User: A tryptophan sits just ahead of the paired cysteines in this target, a thiol-disulfide isomerase/thioredoxin from Chitinivorax. How does a 67-residue minibinder meet that site?

Target: MSVSRWCVLPLLCLSPWAMAYQVGDTVDARWLSRLQVSNQQTVVVDFFAAWCESCRHEMPLLSRLYQRLGPQRMALVGVDVDDDPQLAKRFQADMKAKGALSFPVVDDPQQDIISAFKPIGMPALYIIKAGKVVKVLTGAMPNVDKVVEQALEAKP

Starting binder: QIFLLLPKNPADFVNFAKLQLKRLAREGNPKARAIDFEELDAKGKTKDEVLEFMRKYGIEYRLIDPQ

The two are predicted to dock like this:
Amino acid sequence: MSVSRWCVLPLLCLSPWAMAYQVGDTVDARWLSRLQVSNQQTVVVDFFAAWCESCRHEMPLLSRLYQRLGPQRMALVGVDVDDDPQLAKRFQADMKAKGALSFPVVDDPQQDIISAFKPIGMPALYIIKAGKVVKVLTGAMPNVDKVVEQALEAKP
Amino acid sequence: QIFLLLPKNPADFVNFAKLQLKRLAREGNPKARAIDFEELDAKGKTKDEVLEFMRKYGIEYRLIDPQ
């Protein structure tokens, strides 16, 4: 009778879903701290990169929503996952100059924030109420601002 | 195994898949650690090229429709 088969099986069966954030999951306090938000806020996390064309199209919609609602209704934080800090800086400055980026951004050049969330595509957007994920939006949406606003108004 | 959403923009797919492969390598996946990422950047320009590259290295994936 071999002891080794059960040691190998649990390690090989660790799934990204066990570590990935889904609706109902509590976001670890260290990631809220990195995002400069708290479990006392309604938080929207928007993952983007300079290479992401769909993110570029959604950012002005999210910026206008953020300007209308304000940070107390929606603590929107962008996460720039570009691993080149100069590229990230130029991209964000360009989007700000166009009026397409009006919300705070946290840089993730080591890609550890996005690796903790483990989205299946980009754009990726997470709505978090009281530290718990209540909505995950993945992929381009022409009406992302309306979808986000509706989710902000829904009960957890 | 990685899950990849099929976006409307193929370049977004290609670049996200590369990000995921780099994550797997950082996490110690032995097949992903064997990847020549310079070769991937040079030869992985389309969705099909990146998927063929993943199959070449034995990286299992599942494509998800956005619907």

Expert: Every structure and binding effect here is predicted by computation, not measured. On the binder's first helix, N15 and F16 lie against that tryptophan, W51, while D12 hydrogen-bonds to target E53 and S54. The binder's first strand makes a backbone hydrogen bond from L5 to target I120.

User: What does F16E do to the binder?

Expert: It makes a far poorer predicted binder. The phenylalanine nestles against target W51, I120, G121 and M122, whereas the mutant has no reliable placement. A charged carboxylate probably suits this nonpolar patch badly.

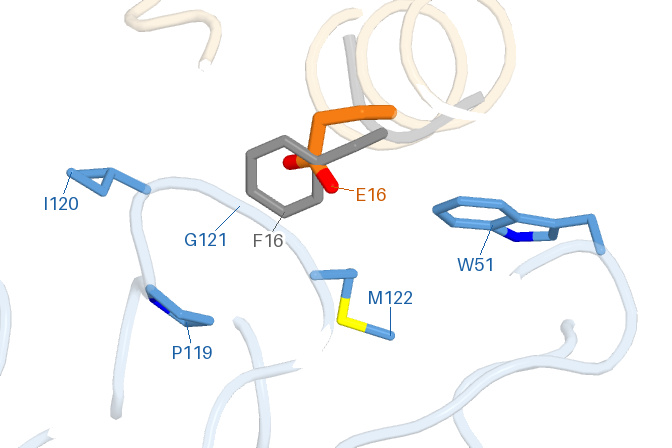
F16E beside target W51, I120, G121 and M122, with the old side chain gray, the new one orange and target residues blue. Dashes in these pictures mark polar contacts in a single prediction; the discussion ignores those that don't recur across predictions.

User: And D12S/N15R/R23L/I64L?

Expert: This mutant is a much poorer predicted binder. S12 loses the aspartate's hydrogen bonds, and L64, on the second strand, only grazes target I120. R15 and L23 keep their predecessors' contacts with target W51 and S115. The losses may matter most, but no substitution is isolated.

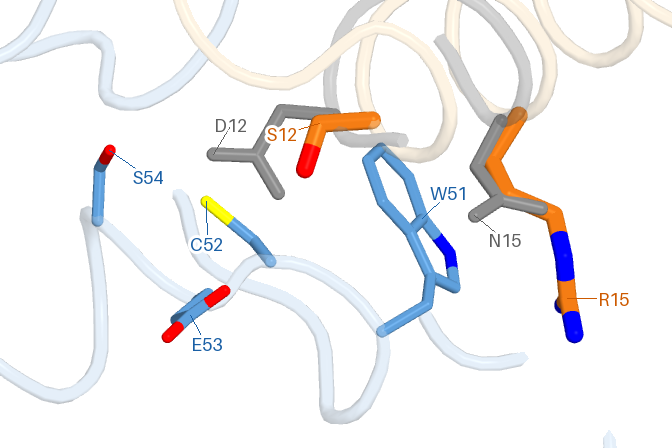
D12S and N15R with target W51, C52, E53 and S54.

User: How does Q1G/F3I/F16H/R26E fare?

Expert: It is a poorer predicted binder, and it docks differently. G1 and I3 form backbone hydrogen bonds with target A140 and M122, but H16 leaves the nonpolar patch, and E26 lacks the arginine's hydrogen bonds to target Q111 and S115. The new arrangement apparently fails to compensate.

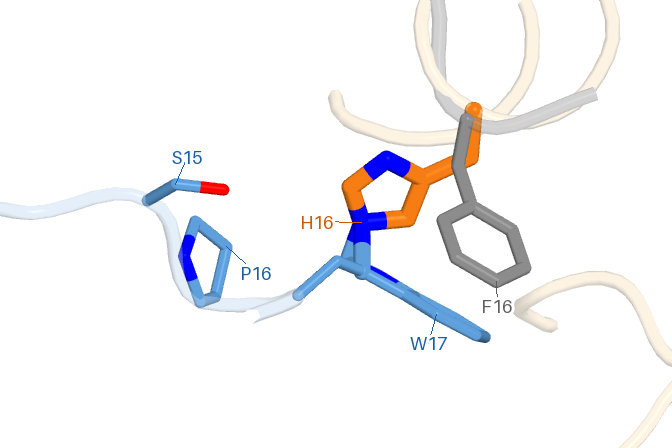
F16H near target S15, P16 and W17, with the old binder overlaid on the new pose.

User: What about N15T alone?

Expert: The result is a far poorer predicted binder. Asparagine rests on target W51, while threonine leaves the whole placement uncertain. Its branching close to the backbone may suit this helical position less well.

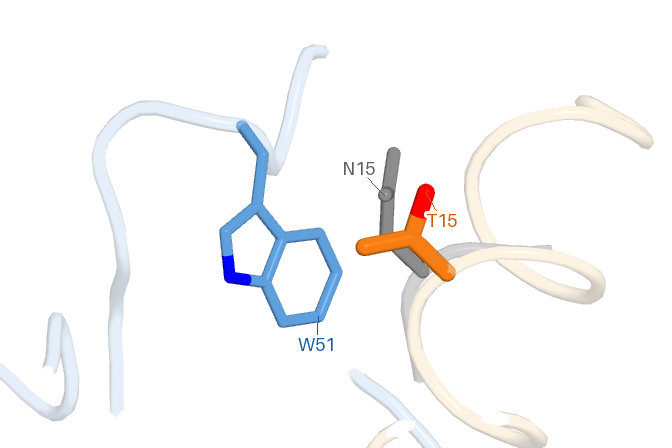
N15T beside target W51.

User: What happens with F3W/Q20D/K22M/R23F?

Expert: They give a much poorer predicted binder. In the parent sequence, F3 touches target I120 and R23 touches target S115, while Q20 and K22 are peripheral. The mutant has no dependable docking arrangement, so the contacts cannot single out a cause.

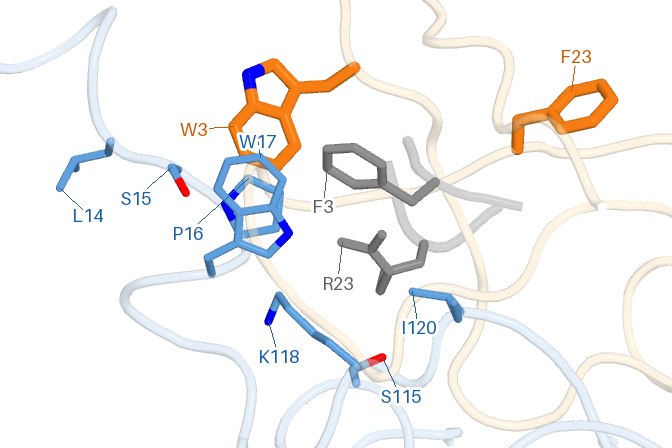
F3W and R23F overlaid on the parent's pose, near target W17, S115, K118 and I120.

User: And F3M/N9T/D12N/R26L?

Expert: That is a far poorer predicted binder, with no settled position. Leucine cannot make binder R26's side-chain hydrogen bonds, and N12 removes a negative charge near the start of a target helix, where backbone NH groups generally welcome one. Either could contribute.

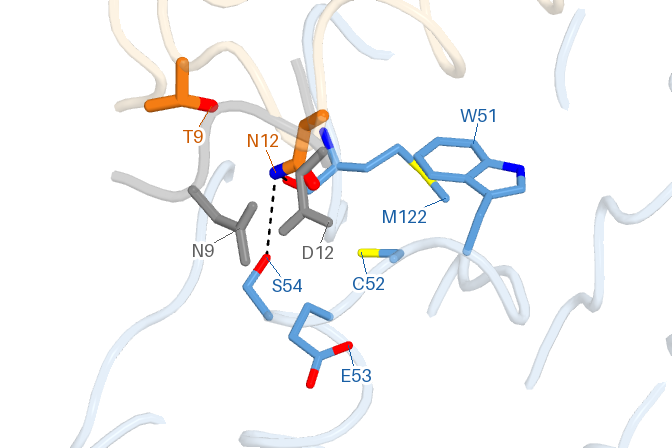
D12N and N9T near target C52, E53 and S54.

User: What does L5F do?

Expert: It yields a better predicted binder, which becomes the parent sequence. F5 keeps the backbone hydrogen bond to target I120 and the packing against I120 and T138, and also reaches G139. The broader ring plausibly covers more surface without disturbing the strand.

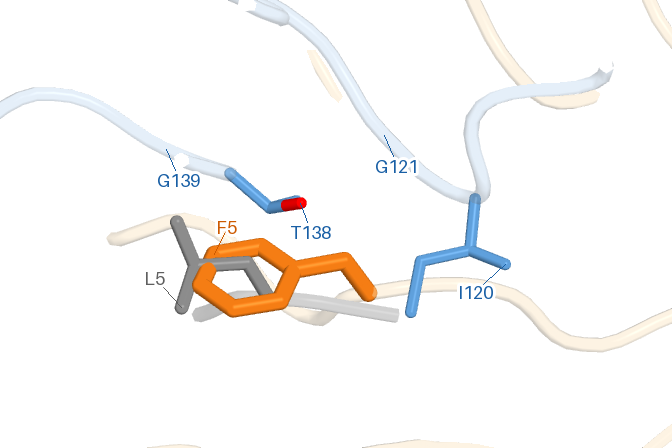
L5F with target I120, T138 and G139.

User: How about D12F/N15V/Q20L/R26N on that parent?

Expert: The mutant is a much poorer predicted binder and cannot be placed reliably. F12 cannot reproduce the aspartate's hydrogen bonds, V15 puts a branched side chain where asparagine meets target W51, and N26 has less reach than arginine. Their separate costs are unknown.

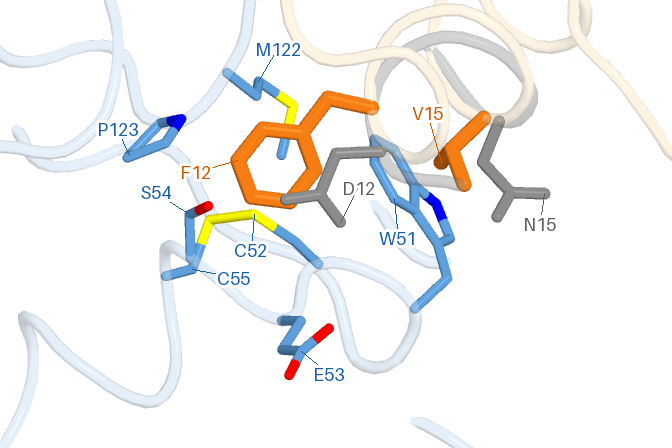
D12F and N15V overlaid on the parent's pose, near target W51, C52, E53 and S54.

User: And F3H?

Expert: It is a comparable predicted binder, so the parent sequence stays. Histidine leans on target I120 as phenylalanine does, suggesting that this strand position tolerates a more polar ring.

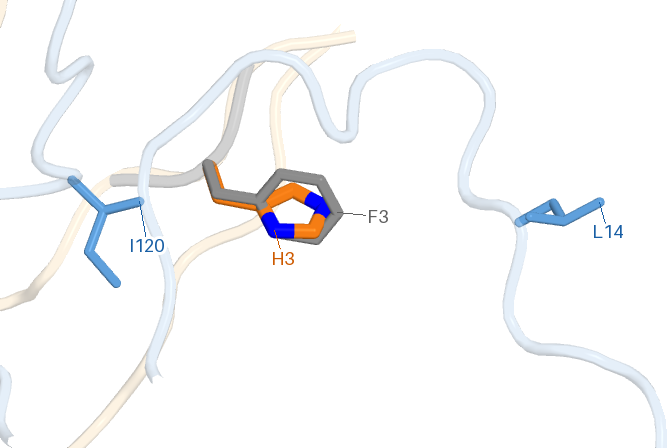
F3H with target L14 and I120.

User: What comes of F3L/N9A/D12I/I64V?

Expert: A far poorer predicted binder results, with uncertain docking. Binder positions 3 and 64, both against target I120 in the parent sequence, shrink, and position 12 loses its polar group. Two parts of the interface may therefore suffer together.

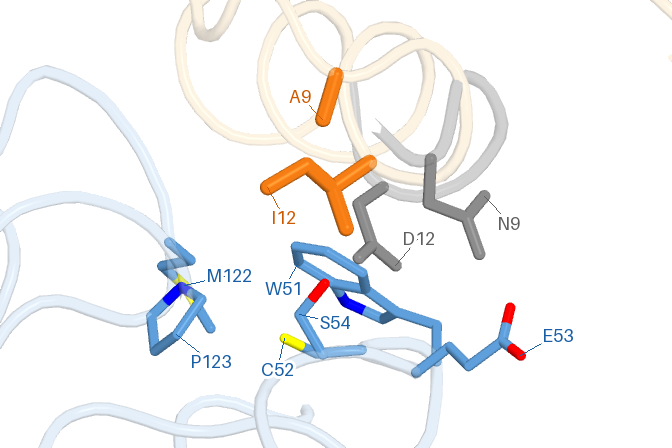
D12I and N9A overlaid on the parent's pose, near target C52, E53 and S54.

User: What about E27R?

Expert: This substitution makes a much poorer predicted binder. E27, late in the first helix, forms a salt bridge with target K118, and the mutant finds no convincing placement. Binder R23 is already near that lysine, so another positive charge likely turns attraction into repulsion.

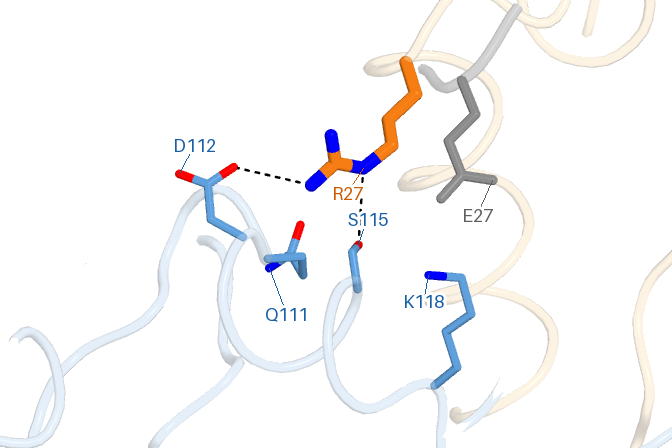
E27R near target S115 and K118.

User: And F3L/D12S/F16W/R62H?

Expert: It is a poorer predicted binder. W16 reaches target I114 and P119 but leaves I120, and the binder shifts. Its K22 gains a salt bridge to target D83, yet F5 loses its hold on target I120 and T138, and S12 lacks the aspartate's hydrogen bonds. Neither L3 nor H62 makes steady contact. The gains seem not to repay losing the strand.

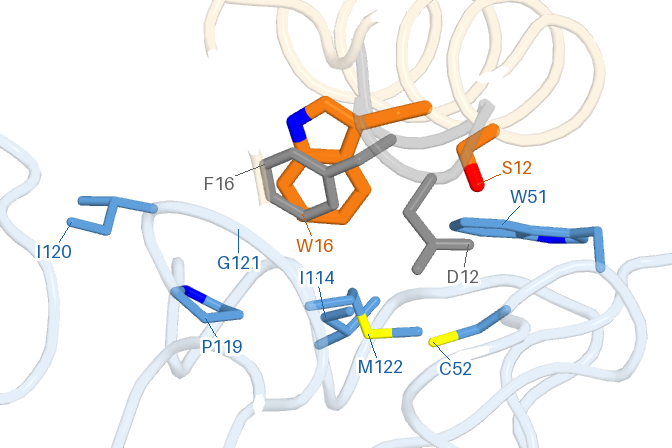
F16W and D12S with target W51, I114, P119 and M122.

User: How does F3W/F5Y/L19A/R23F compare?

Expert: It is a far poorer predicted binder, lacking a trustworthy pose. Both strand rings beside target I120 grow, while alanine removes most of the side chain that meets target Q111 and I114. Crowding and lost packing are both possible.

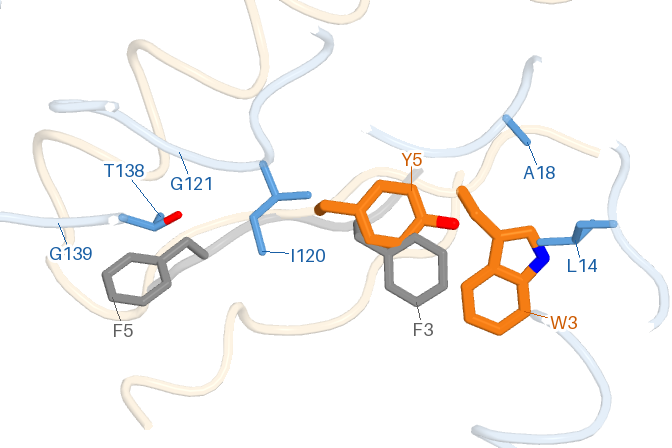
F5Y and F3W overlaid on the parent's pose, near target I120, T138 and G139.

User: And N9D/P30A/R33A/I64V?

Expert: Together they make a much poorer predicted binder. Loop position 9 stays marginal, and positions 30 and 33 in the second helix have no steady target contact either way. V64 loses touch with target I120, and binder F5 loses its backbone hydrogen bond there. I64 may support that pairing, though indirect effects of the other substitutions remain possible.

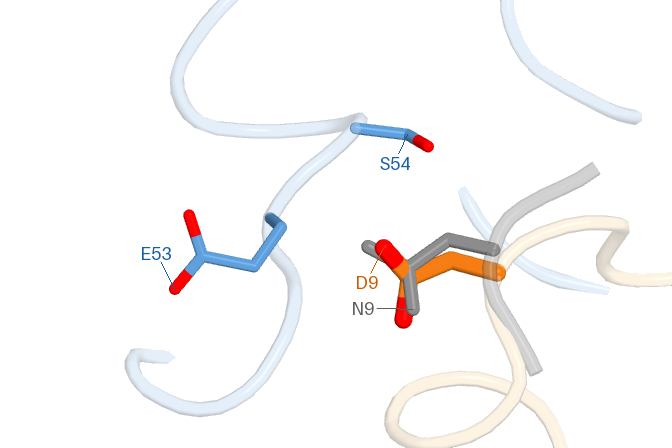
N9D near target E53 and S54.

User: What does N15Y do?

Expert: It produces a far poorer predicted binder. Tyrosine still contacts target W51, but the binder shifts. The rigid ring may be hard to accommodate, although the contacts do not explain so large a drop.

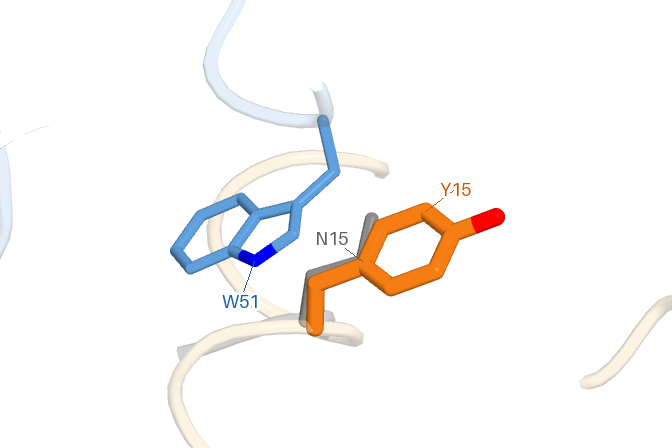
N15Y beside target W51.

User: What about L4M/F16L/L19Y/E27D?

Expert: This is a much poorer predicted binder, with no clear placement. Binder position 4 is peripheral, but L16 gives up the ring on the nonpolar patch, Y19 adds bulk near target Q111 and I114, and D27 shortens the acid that reaches target K118. Any of these might be responsible.

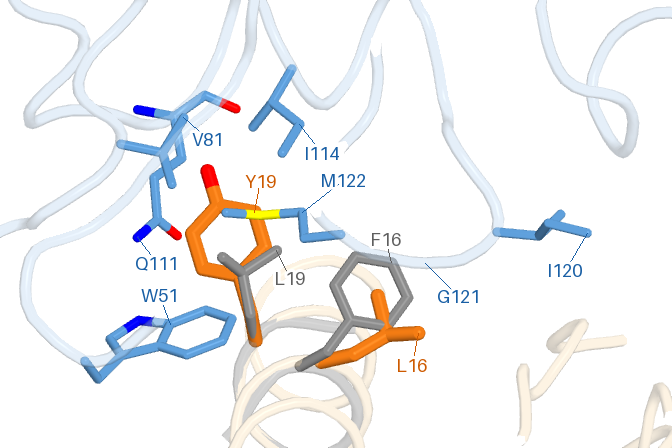
L19Y and F16L overlaid on the parent's pose, near target W51, Q111, I114 and M122.

User: And F3H/P7S/N15R/D65P?

Expert: The mutant is a better predicted binder, and all four substitutions carry forward. H3 and R15 retain contact with target I120 and W51. In the loops, S7 newly brushes target S54, while position 65 still has no steady contact. Binder R23 gains packing against target K118, and L19 loses it against target I114. F3H alone changes little and N15R also appears in a far poorer mutant, so the source of the gain is unresolved.

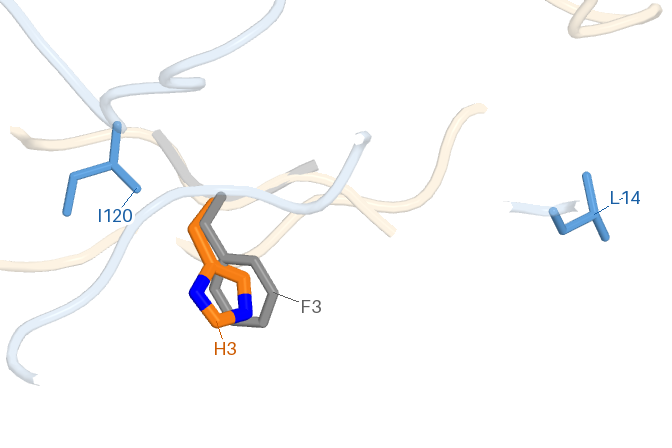
F3H beside target L14 and I120.

User: Which design comes out best overall?

Expert: The one carrying F3H/L5F/P7S/N15R/D65P, a far better predicted binder than the start, with a confidently modelled interface.

Final binder: QIHLFLSKNPADFVRFAKLQLKRLAREGNPKARAIDFEELDAKGKTKDEVLEFMRKYGIEYRLIPPQ

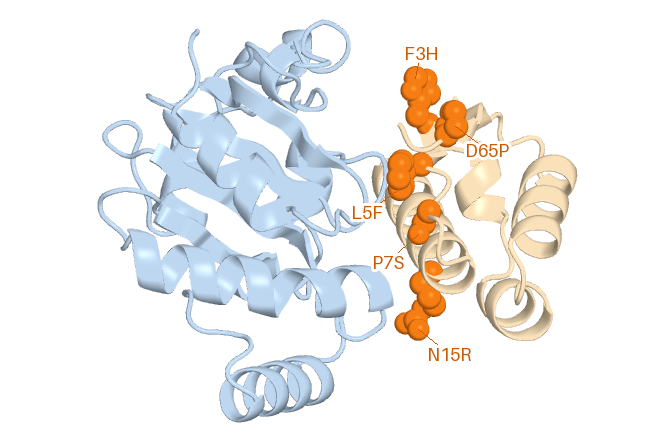
The final complex, with the target pale blue, the binder pale orange and side chains that differ from the start as orange spheres.

User: What does this target want from a binder?

Expert: The predictions favor a strand hydrogen-bonded to target I120, with phenylalanine at binder position 5 reaching target T138 and G139, phenylalanine or histidine at 3, and isoleucine alongside at 64. On the binder's helix, they favor F16 on the nonpolar patch and E27 opposite target K118. D12 and R26 supply hydrogen bonds, and L19 and R23 add packing, though these and I64 are only ever changed in combinations. Against target W51, binder position 15 takes asparagine or, in the final combination, arginine.

They disfavor an acid at binder position 16, a positive charge at 27, threonine or tyrosine at 15, and combinations that remove D12 or pull the strand away from target I120.